Editing a minibinder against the methyltransferase RsmD

The target is 16S rRNA (guanine(966)-N(2))-methyltransferase RsmD from a Gemmatimonadota bacterium: MRIIAGEFKGRRIPFNNKKHGNARVTSDFVKKAVFSSLGEILCGKYFLDLFSCSGQIGLEACSRGAQVVINEPDRRCNRFIAQLIDNWHLNDRIYLYARPAQKLLPQLAHAKALFDIIYLDPPYHQQLDGHPMSCTILTRLATSPILAPNARILVQHASRTTLPKSLPNVTLSRQKKYGDTTLSTYTLTF

The starting design is a minibinder of 66 residues: MITLEELLRRMPIGVQFKLVDDAIESDSPEEFYRLLAKTMLSFGQTDEDVEEHSPVLMELFKHVRQ

This is the structural model for those sequences.
């Protein structure tokens, strides 16, 4: 997989499922769709990549000028991302966590962190509190103080999973289906 | 006077979130101050910068415990 645009355009991310983990990676088509909706220039934006796997979404955002926090609980994937950050000399532009997302969100709230863009692509089979992880984390984000003014939340989920159209403070503004994968965008309710 | 939030946002995100983590993980204000000073110096700030900004940054130790 390769960076599409920005400072690191064309640079390779040498992720290998057998060596670095068995997690699903976002397809290049879905990544292009995500960043087509966000734009080529993200300077001054804070970006949170909550289930990063290979780091490709967070690294793409960084290449486009964003300040990035990447979270990946899987130790093999996390170690791979840490090595990329070191090799690319990005330690001041990307901060990496290895925590369950539900534990990280309160921590970020305590630090009064504000994010303009939040991306989540949890494993489709993963559940929390009896619901798909995508639904539970989205619901917690909806009432979280980490949302900047005009924040957008992008959720990659299984097409069979129905997410709420409206939640406290956010509403579904766009949804696109790519076969078994759907990308849903939530924006703040005024 | 600059607020904690405003000062943190002027820092590179790697510094900002390292300070947050160190504040959470530190057992005492003294331990946090040592880590904060080390971090600021390692990112090219001076002893004068540390002295000027540390009182506001030390508020982070209290804020993460609320």
């Amino acid at each position: 997989m390769r960076i599409i645009a920005g400072e690191f355009k064309g640079r390779r991310i040498p992720f290998n499922n057998k060596k670095h983990g068995n997690a699903r990676v976002t397809s290049d088509f879905v990544k292009k769709a995500v960043f087509s909706s966000l734009g080529e220039i993200l300077c001054g934006k804070y970006f949170l990549d909550l289930f990063s796997c290979s780091g490709q979404i967070g690294l793409e955002a960084c290449s486009r000028g964003a300040q990035v926090v990447i979270n990946e609980p899987d130790r093999r994937c996390n170690r791979f991302i840490a090595q990329l950050i070191d090799n690319w000399h990005l330690n001041d532009r990307i901060y990496l966590y290895a925590r369950p997302a539900q534990k990280l969100l309160p921590q970020l709230a305590h630090a009064k962190a504000l994010f303009d863009i939040i991306y989540l692509d949890p494993p489709y089979h993963q559940q929390l509190d009896g619901h798909p992880m995508s639904c539970t984390i989205l619901t917690r984000l909806a009432t979280s103080p980490i949302l900047a003014p005009n924040a957008r939340i992008l959720v990659q989920h299984a097409s069979r999973t129905t997410l709420p159209k409206s939640l406290p403070n956010v509403t579904l503004s766009r949804q696109k289906k790519y076969g078994d994968t759907t990308l849903s965008t939530y924006t703040l309710t005024f | 006077m600059i607020t904690l939030e405003e000062l943190l946002r002027r820092m590179p995100i790697g510094v900002q979130f390292k300070l947050v983590d160190d504040a959470i993980e530190s057992d005492s204000p003294e331990e946090f101050y040592r880590l904060l000073a080390k971090t600021m110096l390692s990112f090219g700030q001076t002893d004068e910068d540390v002295e000027e900004h540390s009182p506001v940054l030390m508020e982070l130790f209290k804020h993460v415990r609320q």

The target site combines strand residues (Y46, Q67 to V69, I94, Y95, Y97), a helix (Q107, L108, H110, A111) and loops (N91 to R93, R99, K112 to F115). The binder meets it mainly through helix 2, where I13 lies against the strands, F17 sits among hydrophobic side chains, and Q16 and D21 make hydrogen bonds. All structures and outcomes here are computed predictions, not experimental measurements.

Each round edits the binder and compares the variant with the best design so far.

Round 1 tries I24->F, and the variant shows poorer predicted binding. In helix 2, I24 rests against the target's Q107. The larger phenylalanine keeps that contact and also reaches the target's H110. The contacts do not explain the decline, but they show that touching more of the target is no guarantee of a gain.

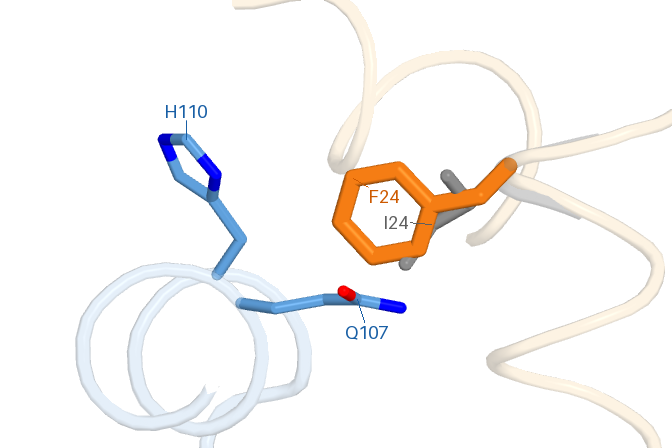
I24->F beside the target's Q107 and H110, with the old side chain in gray, the new one in orange and target residues in blue. Only one of the repeated predictions is pictured each time, with dashes for its possible hydrogen bonds; only those that persist from model to model count as bonds in the text.

In round 2, the H63->I variant has reduced modelled binding to the target. H63, in helix 4, only grazes the target's H110 and K112, and isoleucine grazes H110 alone. A polar ring may suit this edge better in the present setting, though such faint contacts are thin evidence. The starting design stays.

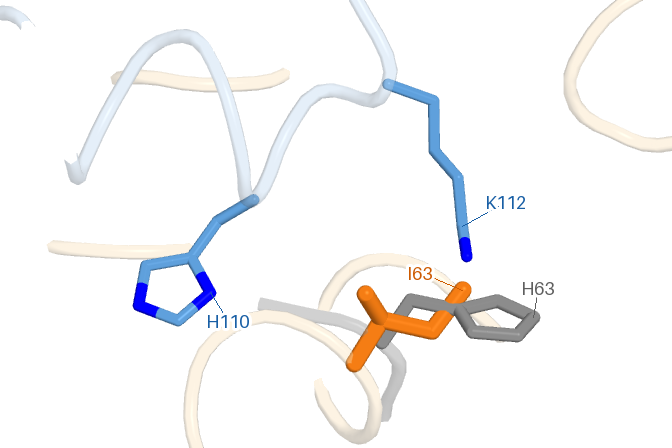
H63->I with the target's H110 and K112.

Round 3 brings G14->P, and predicted binding deteriorates. Near the start of helix 2, G14 makes a backbone-to-backbone hydrogen bond with the target's D92. Proline has no amide hydrogen to donate and instead leans on the target's D92 and R93. The binder's P12 also leaves D92, and its I13 leaves the target's V68 and V69. New contacts from the binder's F17, D21 and L60 apparently cannot make up for loosening this end of the helix.

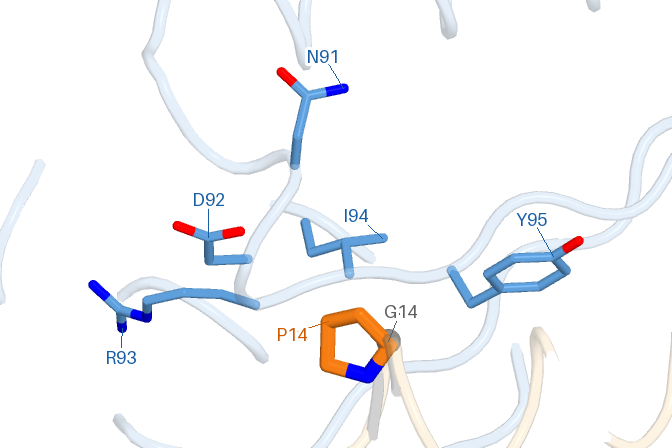
G14->P with target residues N91 to Y95.

Carrying F17->V/V20->I/D21->E/E25->F in round 4, the binder is greatly impaired in predicted binding. All these positions lie in helix 2. F17 normally nestles among the target's V69, Y95, Y97, L108 and A113, while V20 touches the target's A111. D21 hydrogen-bonds to the target's Y95, Y97 and Q107, and E25 forms a salt bridge with its R99. The variant has no reliable docked position. Shrinking the central hydrophobic residue while disturbing its polar neighbors is a plausible cause, but the edits cannot be judged separately.

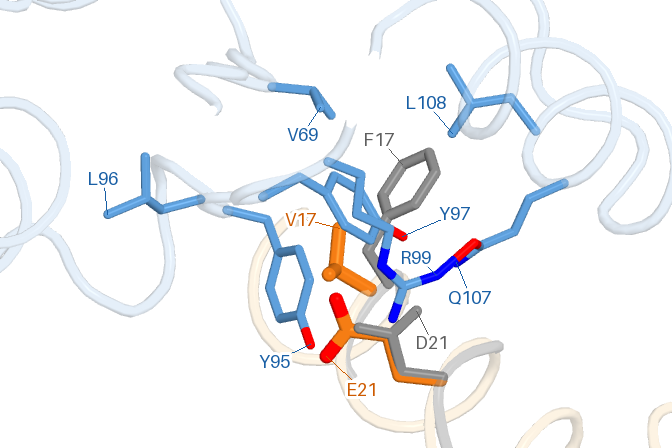
F17->V and D21->E laid onto the earlier pose, near target residues including V69, Y95, Y97 and Q107.

In round 5, R9->G/F17->T/I24->V/E25->A is expected to lower affinity sharply. Glycine removes the helix 1 side chain that touches the target's L114, and threonine puts a small, polar group in place of the F17 ring. Valine shortens the side chain facing the target's Q107, and alanine cannot pair with its R99. With so much trimmed at once, the binder again cannot be placed with confidence.

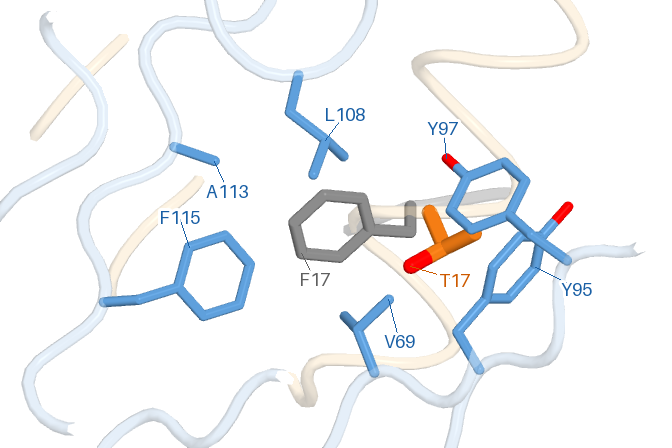
F17->T laid onto the earlier pose, among the target's V69, Y95, Y97, L108, A113 and F115.

The F17->P edit of round 6 seems to hurt predicted binding badly. No dependable pose emerges, and this time a single position is responsible. Proline removes the aromatic ring and also tends to distort a helix, so the loss could come from packing, backbone shape or both.

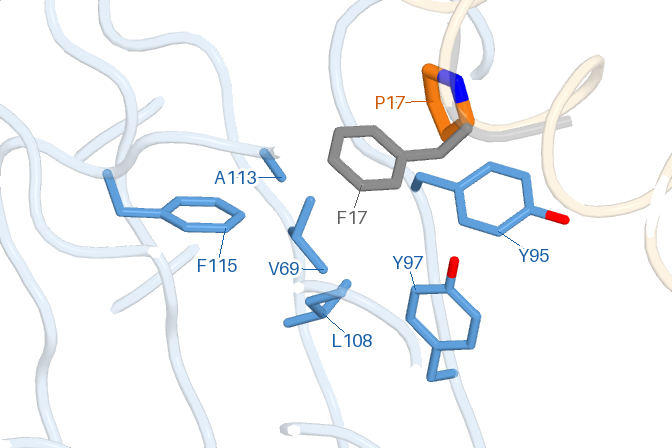
F17->P laid onto the earlier pose, among the target's V69, Y95, Y97, L108, A113 and F115.

In round 7, the F17->L variant shows much poorer predicted binding. Leucine is hydrophobic and comfortable in a helix, and it still touches the target's V69, Y95, Y97 and L108. However, it misses A113, while the binder's P12 loses the target's D92 and its I13 loses the target's Q67 and V68. Hydrophobicity alone appears insufficient: the broad, flat ring probably fills this pocket in a way that seats the rest of the helix.

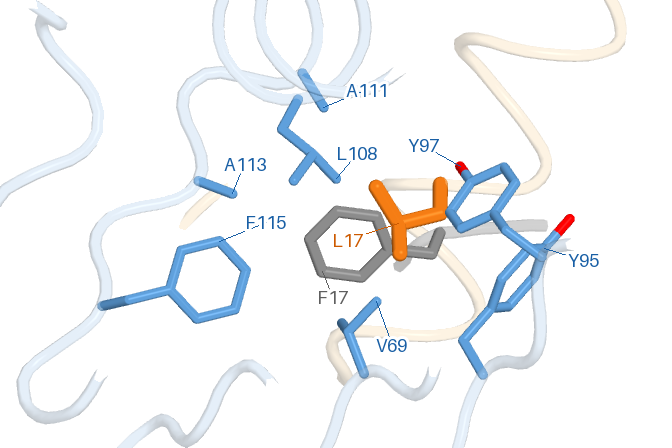
F17->L with target residues including V69, Y95, Y97, L108 and A113.

Round 8 combines E5->K/I13->R/D21->K/I24->N, giving reduced computed binding to the target. The binder shifts on the site. I13 had lain against the target's Y46, Q67, V68, V69 and R93, with a backbone hydrogen bond to D92. Arginine keeps only Y46 and forms a salt bridge with the target's D116. K21 gives up the aspartate's hydrogen bonds for one to the backbone of the target's L96. N24 hydrogen-bonds to the target's R99 and Q107, and K5, in helix 1, settles against its K112.

The binder's G14 and Q16 also lose their hydrogen bonds. The new polar contacts seem a poor trade for the original fit, and the starting design still leads.

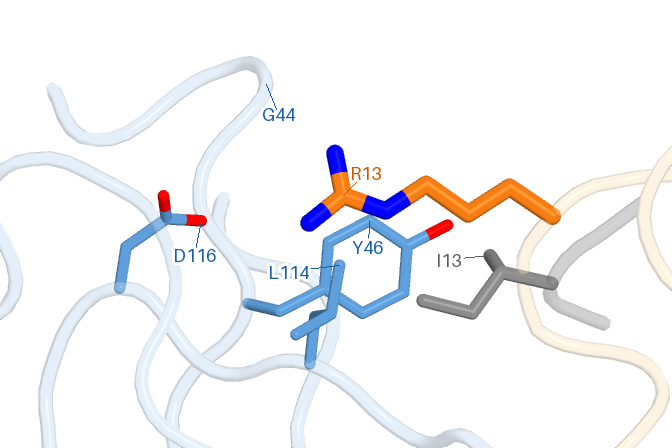
I13->R with the old binder laid onto the new pose, near the target's G44, Y46, L114 and D116.

With I13->L in round 9, predicted binding deteriorates steeply. Leucine keeps the target's Y46, Q67 and V68 and reaches I94 and Y95, but loses V69, R93 and the backbone hydrogen bond to D92. The binder's D21 gains a salt bridge to the target's R99 while losing hydrogen bonds to Y97 and Q107. Leucine is the same size as isoleucine but branches farther from the backbone, so exact shape probably matters here.

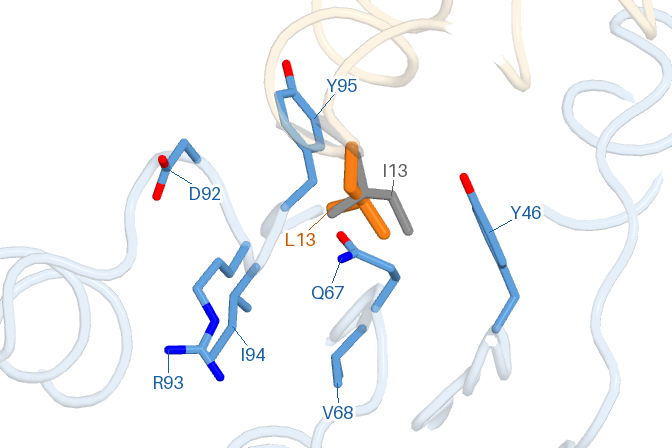
I13->L with target residues including Y46, Q67, V68, D92 and Y95.

Carrying Q45->Y in round 10, the binder is improved in predicted binding. Position 45 lies in the loop after helix 3, and neither residue makes lasting contact with the target. Elsewhere, the binder's R9 now touches the target's Y46, and its E25 loses the salt bridge to the target's R99. The contacts offer no clear explanation, though tyrosine may act indirectly through the binder's own fold. This variant becomes the best design so far.

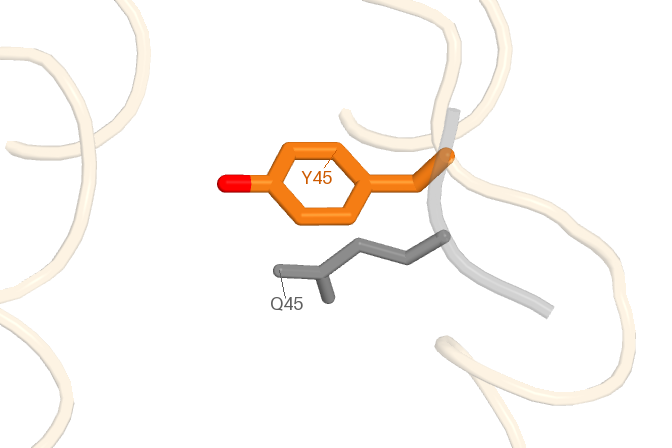
Q45->Y, with no target residue close enough to be drawn.

In round 11, F17->L/F43->Y/H63->V/Q66->Y is expected to lower affinity greatly. F17 by now also touches the target's F115, and leucine reaches neither that residue nor A113. In helix 3, Y43 keeps the phenylalanine's contact with the target's D92. V63 no longer rests on the target's K112, and Y66 loses a faint contact with its H110. Since F17->L alone was already very costly, it is the likeliest cause, although the other edits may contribute.

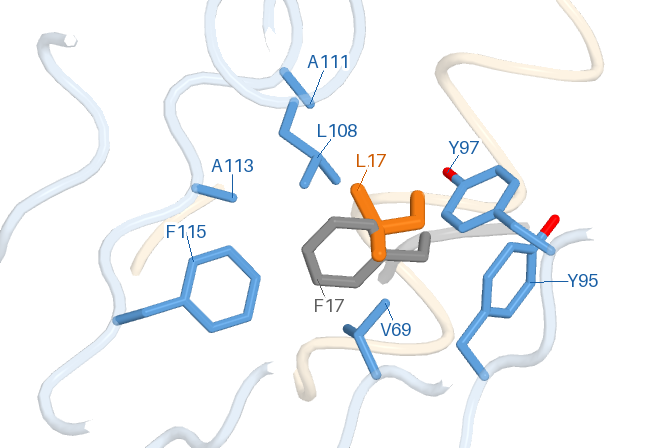
F17->L with target residues including Y95, Y97, L108, A113 and F115.

The R9->L edit of round 12 seems to hurt modelled binding. From helix 1, leucine retains the arginine's contact with the target's Y46 and adds A113, while the binder's H63 gains a hydrogen bond to the backbone of the target's H110. These gains do not explain the result. A long, charged side chain may simply suit this peripheral position better.

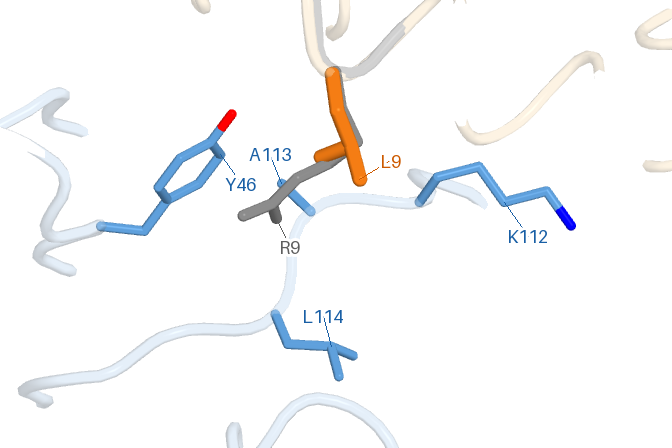
R9->L with the target's Y46, K112, A113 and L114.

In round 13, the M11->F/I24->F/L35->K/H63->I variant shows better predicted binding. Positions 11, in a loop, and 35, in helix 3, have no persistent target contact before or after. F24 extends the isoleucine's contact with the target's Q107 to H110 and A111. I63 stays against the target's K112, and both I63 and the binder's Q66 gain backbone hydrogen bonds to H110.

Together these contacts suggest a closer fit around the target's helix. I24->F and H63->I were each unfavorable alone in the starting design, so their value may depend on the surrounding sequence, but this round cannot apportion the credit. All four edits are carried forward, along with Y45.

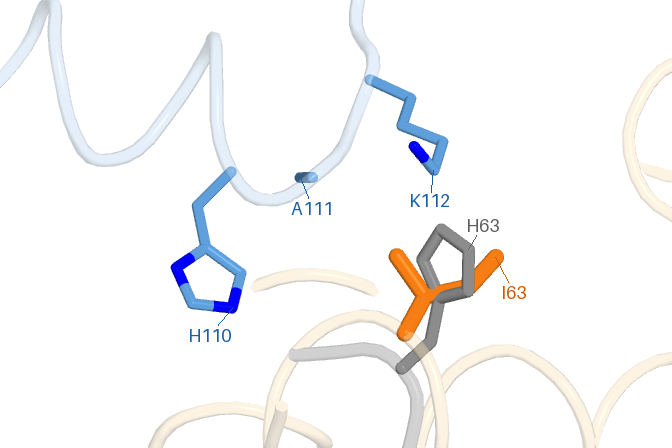
H63->I with the target's H110, A111 and K112.

In round 14, the Q16->N variant has greatly reduced predicted binding to the target. In helix 2, Q16 lies against the target's Y46 and hydrogen-bonds to it. Asparagine, one carbon shorter, bonds instead to the backbone of the target's A111, and the whole binder shifts. Its P12 leaves the target's D92, and its I13 leaves the target's Q67 and V68. Glutamine's reach probably helps hold the helix in register.

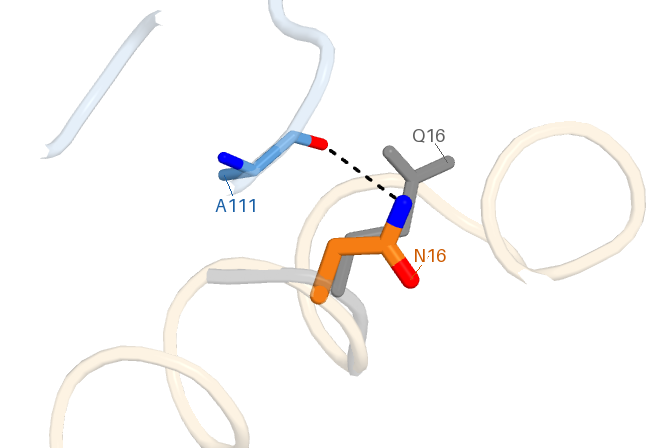
Q16->N with the old binder laid onto the new pose, beside the target's A111.

Round 15 introduces F17->I/D21->G/I63->F/R65->K, and predicted binding deteriorates severely. Isoleucine takes the ring out of the central pocket, and glycine removes the carboxylate that bonds to the target's Y95, Y97 and Q107. The helix 4 edits alter residues near the target's H110 and K112. No trustworthy pose remains. This agrees with the other F17 replacements, without singling out one edit.

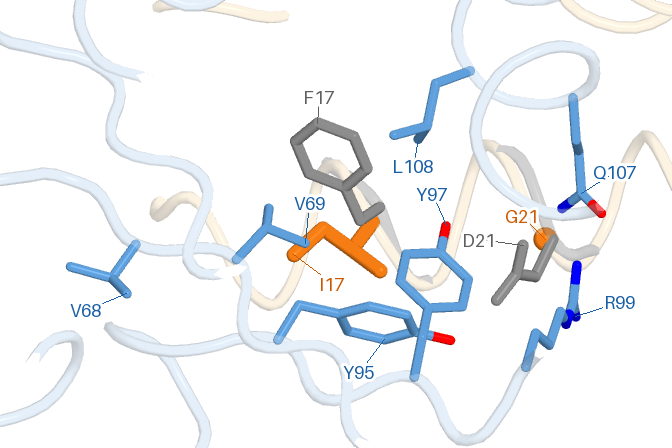
F17->I and D21->G laid onto the earlier pose, near target residues including V69, Y95, Y97 and Q107.

Carrying V20->P/D21->T/F43->L/V64->L in round 16, the binder is heavily impaired in computed binding. The original residues respectively touch the target's A111, bond to its Y95, Y97 and Q107, rest on its D92, and make a backbone hydrogen bond to its H110. The variant cannot be docked convincingly even though F17 is intact. A proline within helix 2 and the loss of the carboxylate are both reasonable suspects.

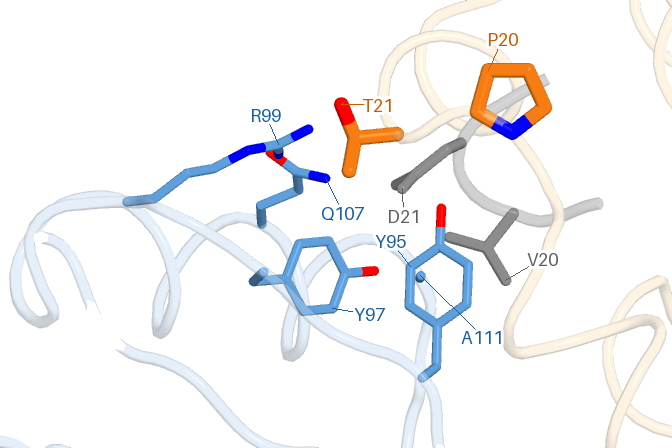
V20->P and D21->T laid onto the earlier pose, near the target's Y95, Y97, R99, Q107 and A111.

In round 17, F24->I is expected to lower affinity for the target. Restoring isoleucine keeps the contact with the target's Q107 but gives up H110 and A111. This isolates position 24: phenylalanine is favored in this sequence, although it was disfavored in the starting one. Its ring may pay off only when the rest of the binder seats it against the target's helix, including A111, which it did not reach in round 1.

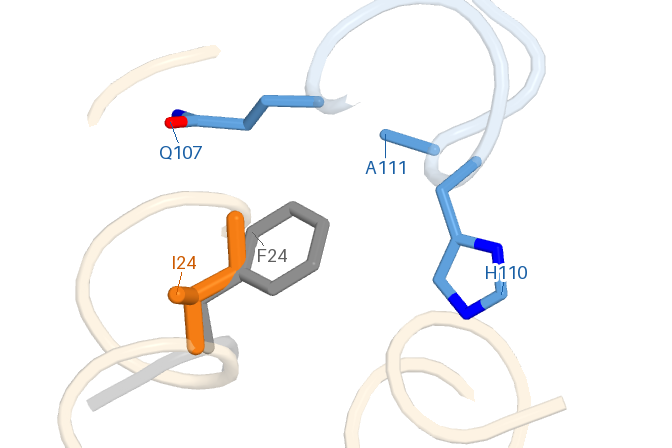
F24->I with the target's Q107, H110 and A111.

The best design overall comes from round 13 and carries M11->F/I24->F/L35->K/Q45->Y/H63->I. It has a confidently modelled interface and is predicted to bind far better than the starting design. Its sequence is: MITLEELLRRFPIGVQFKLVDDAFESDSPEEFYRKLAKTMLSFGYTDEDVEEHSPVLMELFKIVRQ

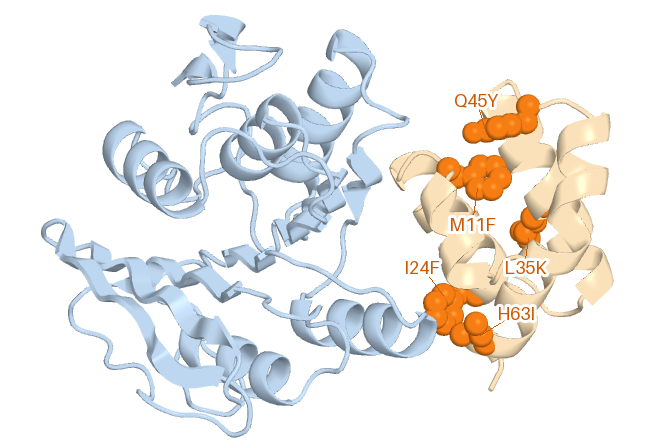
The final complex, with the target in pale blue, the binder in pale orange and the side chains that differ from the start as orange spheres.

Against this target, the predictions favor a binder anchored by helix 2. Position 17 calls for phenylalanine in the pocket formed by the target's V69, Y95, Y97, L108, A113 and F115. Position 13 prefers isoleucine against the strands, and it joins G14 in backbone hydrogen bonding to the target's D92. Position 16 prefers a glutamine that reaches the target's Y46. Aspartate at 21, bonded to the target's Y95, Y97 and Q107, looks worth keeping, though it was only ever replaced alongside other edits.

At the edge, the predictions favor F24 against the target's Q107, H110 and A111 in the final sequence, where helix 4 and the binder's tail also make backbone hydrogen bonds to H110. They favor tyrosine at 45, away from the target, and arginine over leucine at 9. They disfavor smaller or nonaromatic residues at 17, prolines at the helix 2 positions tried, and even conservative swaps at 13 and 16, where new contacts come at the expense of the original fit.